Reading a minibinder's interface with a thioesterase

The starting design is a 64-residue minibinder that lays its first two helices against a thioesterase from a Gammaproteobacteria bacterium. Nothing here is measured in a lab: structures and outcomes alike are computed predictions.

Target sequence: MDIHPISDLNDRDPQRLINFYHSLPCTANSGAKILSISEGLDHIVMKIPFNEQTKNFMGITYGGAMYSATDAVYVTMLWYRLGYDYLVIDKSSTVKYLRPGTEDLTVEFHLPESEINAIKAELKSKKSTSRNYPINIVNGKGKAVCKITKEIVIRNNRRK

Starting design: MSNLTDEQKRDAAIDKILVLQFEISKAEGSDNIDEIFDTIQEARRLLKAGDNEKALELLIKALS

Computed backbone of the complex, before any changes:
Amino acid sequence: MDIHPISDLNDRDPQRLINFYHSLPCTANSGAKILSISEGLDHIVMKIPFNEQTKNFMGITYGGAMYSATDAVYVTMLWYRLGYDYLVIDKSSTVKYLRPGTEDLTVEFHLPESEINAIKAELKSKKSTSRNYPINIVNGKGKAVCKITKEIVIRNNRRK
Amino acid sequence: MSNLTDEQKRDAAIDKILVLQFEISKAEGSDNIDEIFDTIQEARRLLKAGDNEKALELLIKALS
């Protein structure tokens, strides 16, 4: 199934997107790594390592590292899934720090086809639509260390 | 970029489009969002037409 609407560039290789994420300063500076990208780009798993690069003065994961590591993921997934004619705006985020990060952390991003279809359906009658995506950064026991709600605005920005 | 193969020029241009798209996602309130978006569309058109050198030149200029 071809669910990547940027097909006119013929660049559906998930490895290109992995390389892109790893080259971004926000990802690189945190040491975060993509563990997997699903073929349809509907599921991404990321690791945020616990090491000297990501620790704060208190010896726990720096909150900014968690935010910066996850910052680009949903906007890029949306842009890749919707295509070049859509403008995807990172509007706002809220961040809640729930537990100290004292080990490698994991975060998953989900963007099912049903969500893409819902966005496209709204944009048939609206110029823009808004979404709030949860980002749940968890420890090895599955407990939430940090929860981010990322508000993203999407416009069908196709030129006539 | 004169030393890049045509395929390398295409790859570099695609990577720059990804960078610009991410940066435009952060440009809330910028006066030039539409200009950057239009540049991305023109680069996409050039890549689709196989003109990888012109696409890369356009994107390098946009990022300068």

On the binder's first helix, Leu18, Gln21 and Phe22 cover a hydrophobic patch that includes the target's Phe20, Leu24 and Trp79. Nearby, binder Asp11 and Asp15 pair with target Arg16, and binder Lys26 with target Asp71 and Asp90. The second helix runs past the target's Leu87, Arg159, Tyr84 and Leu9. Every replacement is made in the binder, and each mutant is built from and compared with the current lead, initially this design.

Given leucine 18 to isoleucine, the mutant is expected to bind about as well as the current lead. The new side chain still rests on the target's Phe20 and Trp79 and also touches its Arg16. An equally large hydrophobic residue seems to serve here, but the lead stays unchanged.

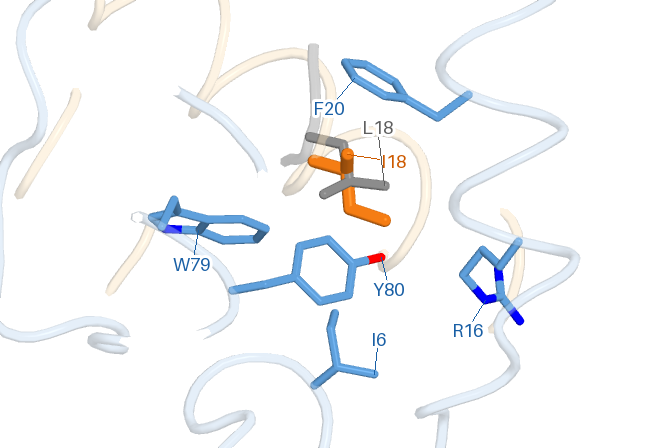
Leucine 18 to isoleucine near target Arg16, Phe20 and Trp79, with the old side chain gray, the new one orange and target residues blue. The close-ups each come from a single predicted structure, whose polar contacts are dashed; only those that persist from model to model count as bonds in the text.

Serine 25 to glycine with alanine 62 to glutamate: a weaker predicted binder. Ser25 makes a backbone hydrogen bond to the target's Asp90, while Ala62, on the third helix, has no lasting contact. The mutant cannot be placed reliably. Glycine may loosen the helix that presents this bond, though either replacement could be responsible.

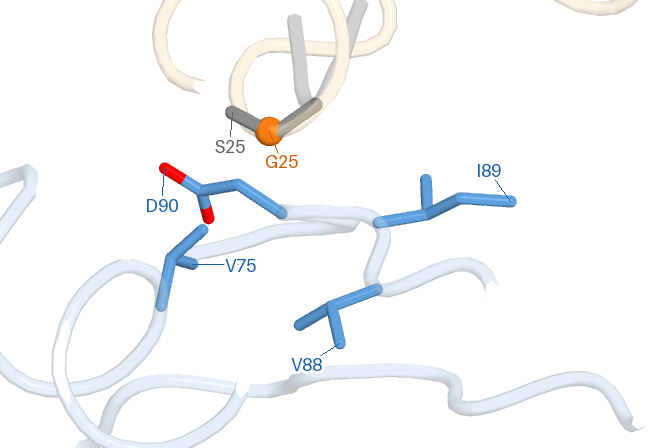
Serine 25 to glycine near target Val75, Val88, Ile89 and Asp90.

For aspartate 38 to histidine with arginine 44 to lysine, the prediction is a loss of affinity. Asp38 forms a salt bridge with the target's Arg159. Arg44 bridges the target's Asp8 and Asp85 and lies against its Leu9 and Tyr84. No dependable pose emerges. Histidine gives up a negative charge and lysine lacks arginine's broad hydrogen-bonding head, so both are suspects.

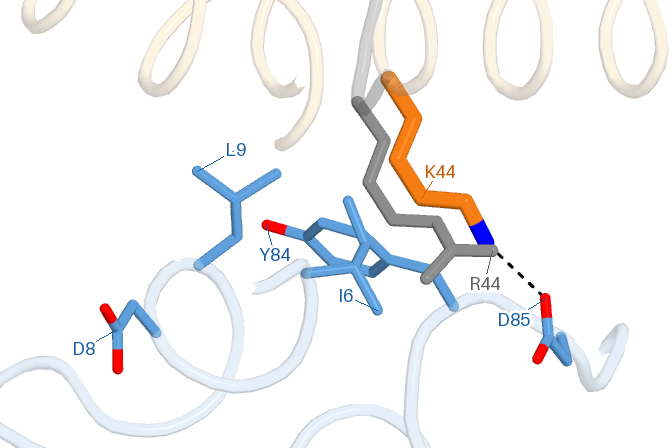
Arginine 44 to lysine near target Asp8, Leu9, Tyr84 and Asp85.

With phenylalanine 22 to leucine, the mutant should match the current lead in predicted binding. The ring touches the target's Leu24, Ala72 and Val75, whereas leucine reaches only Leu24, and contacts with target Asp8 and Asp11 lapse elsewhere. These losses cost surprisingly little, and the lead stays as it is.

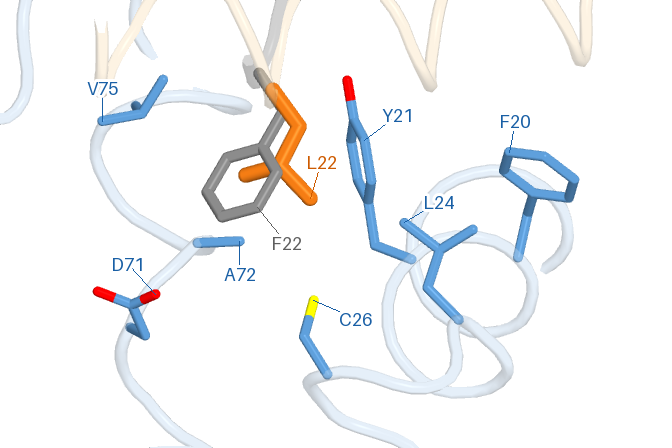
Phenylalanine 22 to leucine near target Leu24, Ala72 and Val75.

Isoleucine 17 to tyrosine with arginine 44 to histidine: a much weaker predicted binder. Ile17 sits against the target's Trp79 and Tyr84, where a large ring might crowd, and histidine probably cannot reproduce Arg44's salt bridges. The mutant's position is too uncertain to test either idea.

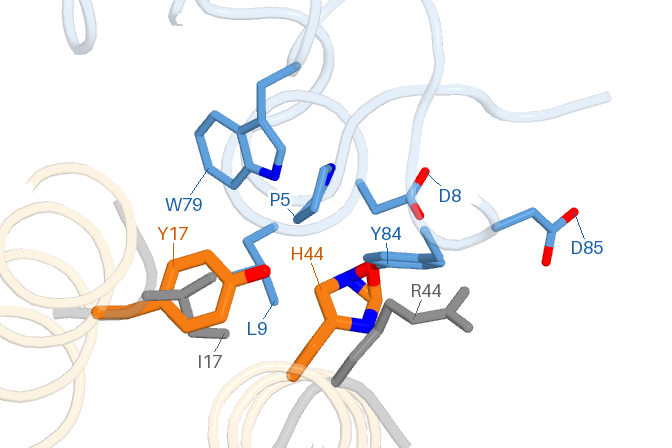
Isoleucine 17 to tyrosine and arginine 44 to histidine near target Asp8, Trp79, Tyr84 and Asp85.

For arginine 10 to leucine with arginine 44 to methionine, the computed outcome is lower affinity. Arg10 hydrogen-bonds to the backbone of the target's Leu9, which a leucine side chain cannot do. Methionine is long but has no charge to offer the target's aspartates. Again the binder finds no convincing placement, and the two effects cannot be separated.

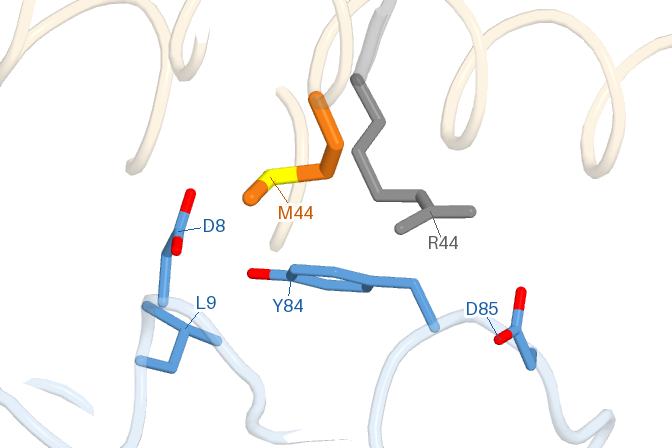
Arginine 44 to methionine near target Asp8, Leu9, Tyr84 and Asp85.

Given serine 25 to phenylalanine and leucine 47 to isoleucine, the mutant is expected to bind better than the current lead. Phe25 keeps the backbone bond to the target's Asp90 and adds packing against its Val75, Thr76, Trp79 and Val88. Ile47 touches target Leu9, as leucine did. Filling a largely hydrophobic hollow is the likelier explanation, although neither replacement is tested alone.

The binder also shifts. Its Phe22 reaches target Tyr21 and its Arg44 now pairs with target Asp11, while its Arg10 and Ile17 lose their contacts. Both replacements carry forward into the new lead.

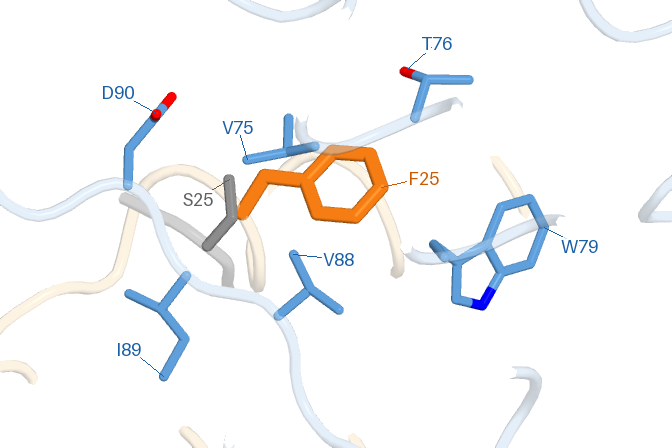
Serine 25 to phenylalanine near target Val75, Thr76, Trp79, Val88 and Asp90.

Phenylalanine 25 to valine with aspartate 38 to tyrosine: a far poorer binder by prediction. Asp38 no longer has a stable partner, whereas Phe25 touches several. The mutant has no trustworthy pose. Valine is plausibly too short for the hollow, though the new tyrosine may also interfere.

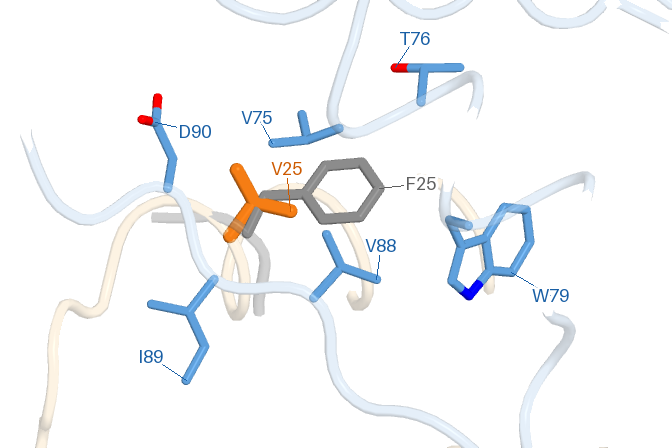
Phenylalanine 25 to valine near target Val75, Thr76, Trp79 and Val88.

For isoleucine 24 to phenylalanine, the prediction is a large loss of affinity. Ile24 only grazes the target's strand at Leu87, Val88 and Ile89, and the mutant cannot be positioned with confidence. A light contact need not mean spare room, and the rigid ring may simply not fit.

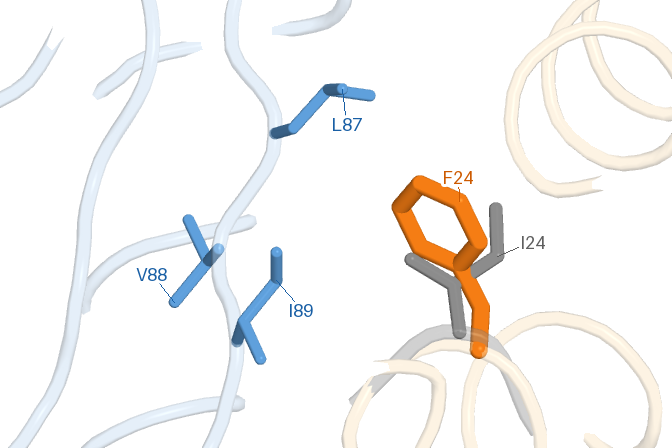
Isoleucine 24 to phenylalanine near target Leu87, Val88 and Ile89.

With glutamine 21 to tyrosine and arginine 44 to alanine, the mutant is expected to fall short of the current lead. The tyrosine still leans on the target's Trp79 but trades a hydrogen bond to it for one to the backbone of Val88. Alanine keeps contact with target Tyr84 and loses Leu9 and the Asp11 salt bridge. The pose moves, restoring the contacts of binder Arg10 and Ile17 but pulling Phe25 off target Thr76. Every mutant lacking Arg44 has fared worse, which suggests that it matters, but each carries a second replacement.

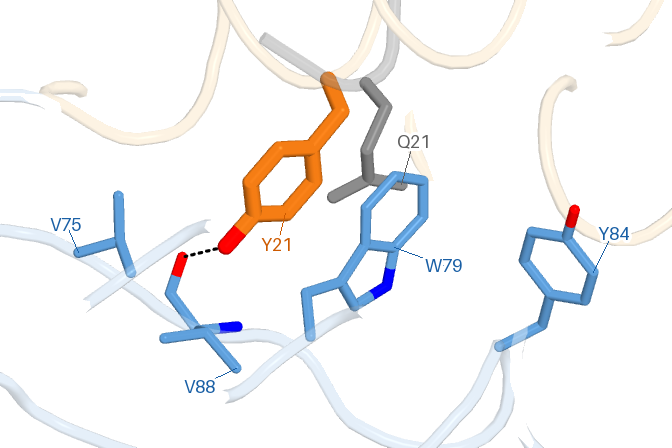
Glutamine 21 to tyrosine near target Val75, Trp79, Tyr84 and Val88.

Isoleucine 14 to leucine with serine 30 to aspartate: a stronger predicted binder. Leu14 lies against the target's Asp11 and Arg16, as isoleucine did, but here misses Leu9. Position 30, in a loop, has no lasting target contact before or after. The contacts do not explain the gain, though leucine does generally suit a helix better. Both replacements join the lead.

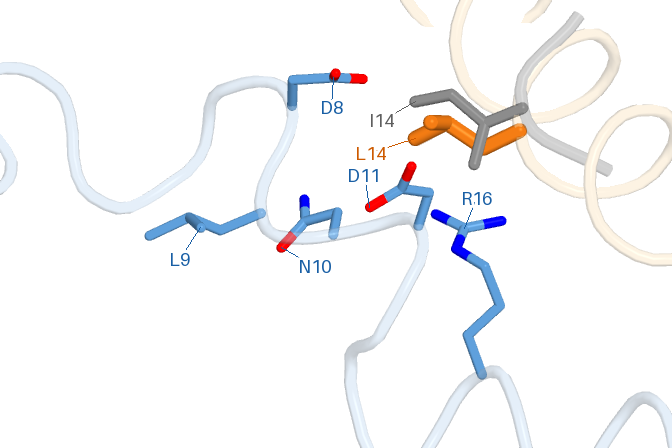
Isoleucine 14 to leucine near target Leu9, Asp11 and Arg16.

For aspartate 34 to asparagine, the computed outcome is reduced affinity. Asparagine still touches the target's Arg159, but the salt bridge is gone. Binder Phe37 also loses that arginine, and contacts with target Tyr21 and Lys91 disappear. Since the two side chains have nearly the same shape, the negative charge is probably what counts.

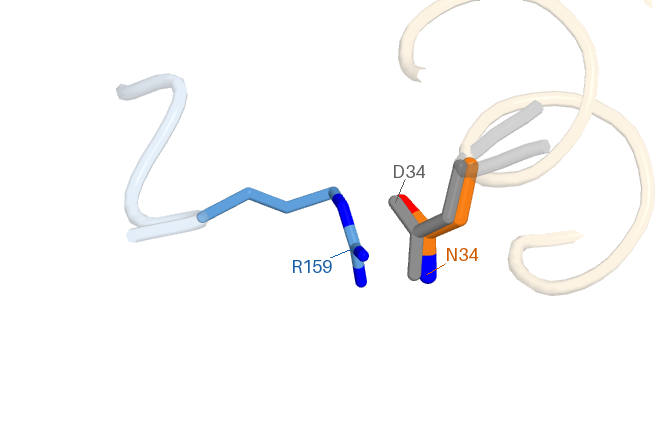
Aspartate 34 to asparagine beside target Arg159.

Given leucine 18 to tyrosine, the mutant is expected to bind far less well than the current lead. Leu18 nestles among the target's Arg16, Leu17, Phe20 and Trp79. Tyrosine yields no reliable pose, perhaps because this enclosed spot cannot take a long ring with a polar tip.

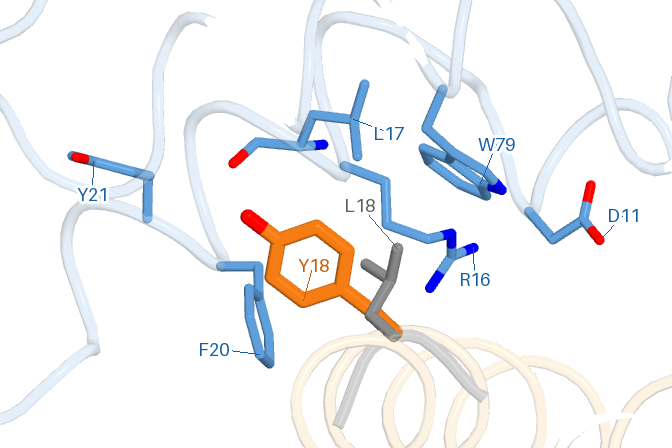
Leucine 18 to tyrosine, with the mutant laid onto the earlier design's pose, near target Arg16, Leu17, Phe20 and Trp79.

Phenylalanine 22 to tyrosine: a better predicted binder. The ring stays on the target's Phe20, Leu24 and Ala72 and lets go of its Tyr21. The added hydroxyl has no evident hydrogen-bond partner, so the contacts leave the improvement unexplained. Tyr22 is carried into the lead.

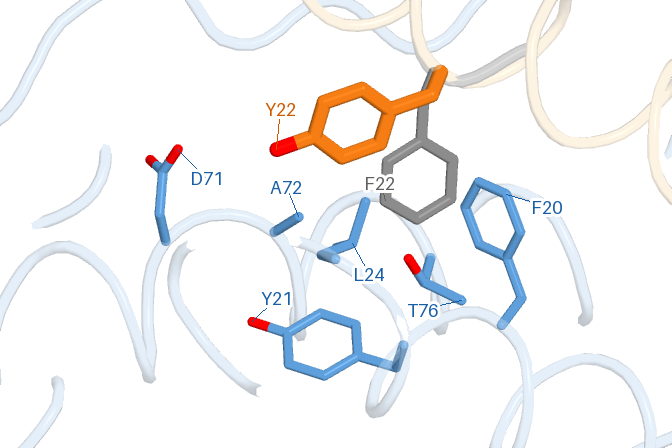
Phenylalanine 22 to tyrosine near target Phe20, Tyr21, Leu24 and Ala72.

For leucine 18 to isoleucine with alanine 27 to serine, the prediction is a steep drop in affinity. Ile18 keeps the target's Arg16, Leu17 and Phe20 but now misses Trp79. Loop position 27 just brushes target Ile89 with either residue. Elsewhere, binder Gln41 leaves target Tyr84 and binder Asp34 gains packing with target Arg159. Losing the tryptophan may matter, but this pair alone cannot show it.

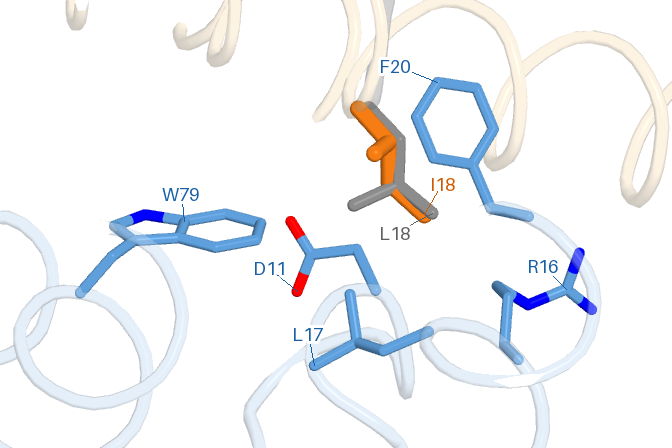
Leucine 18 to isoleucine near target Arg16, Leu17, Phe20 and Trp79.

With alanine 27 to serine alone, the mutant is expected to bind more weakly than the current lead. Its faint contact with the target's Ile89 is unchanged, while binder Tyr22 loses target Leu24, hinting at an indirect effect. The drop is smaller than for the pair, so Ile18 probably added to that loss.

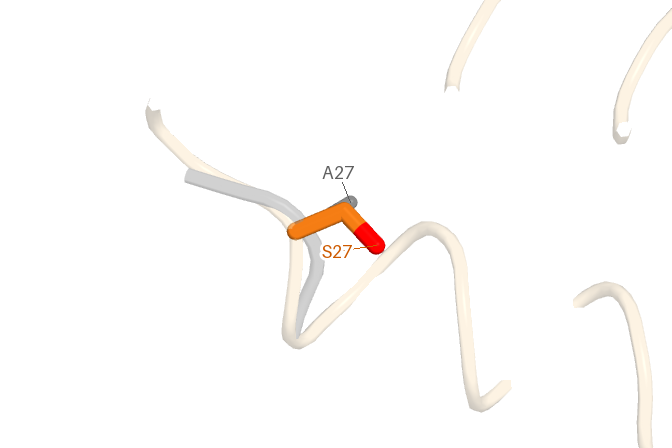
Alanine 27 to serine, with no target residue close enough to be drawn.

Leucine 18 to isoleucine with isoleucine 36 to methionine: a much poorer predicted binder. Ile18 again misses the target's Trp79. Position 36 makes no persistent target contact with either residue, though methionine could disturb the binder itself. Isoleucine at 18 was harmless in the starting design, where it still reached Trp79, so tolerance for it seems to depend on the surrounding interface.

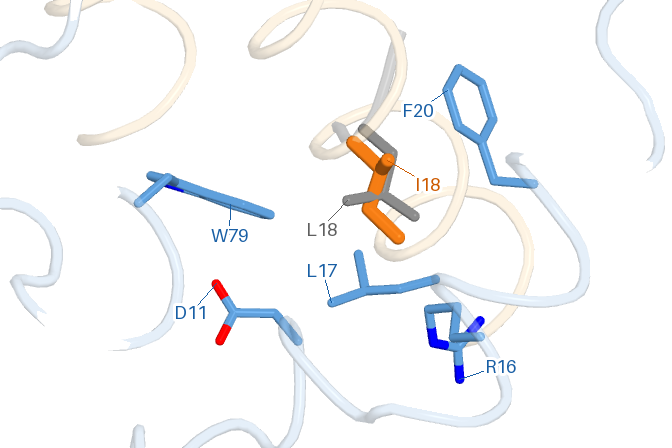
Leucine 18 to isoleucine near target Asp11, Arg16, Leu17, Phe20 and Trp79.

The best design overall carries Leu14, Tyr22, Phe25, Asp30 and Ile47. It has a confidently modelled interface and is predicted to bind far better than the start.

Final design: MSNLTDEQKRDAALDKILVLQYEIFKAEGDDNIDEIFDTIQEARRLIKAGDNEKALELLIKALS

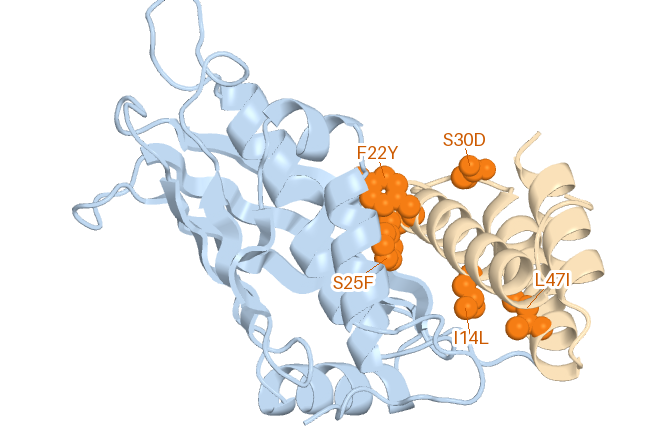
The whole final complex, with the target pale blue, the binder pale orange and side chains that differ from the start as orange spheres.

The predictions favor a binder whose first helix fills the hydrophobic surface around the target's Phe20 and Trp79. That means leucine at 18, tyrosine at 22 and, most likely, a large aromatic side chain at 25, with its backbone bonded to target Asp90. Binder Gln21 adds a hydrogen bond to that tryptophan.

Around this core, they favor complementary charges: aspartate at 34 for target Arg159 and probably arginine at 44 for target Asp11. The binder's Asp11, Asp15 and Lys26 keep their salt bridges, though none is tested. The predictions argue against rings at 18 or 24, serine at 27 and a neutral residue at 34. Less certainly, they also discourage a small side chain at 25 and isoleucine at 18 when it cannot reach the target's Trp79.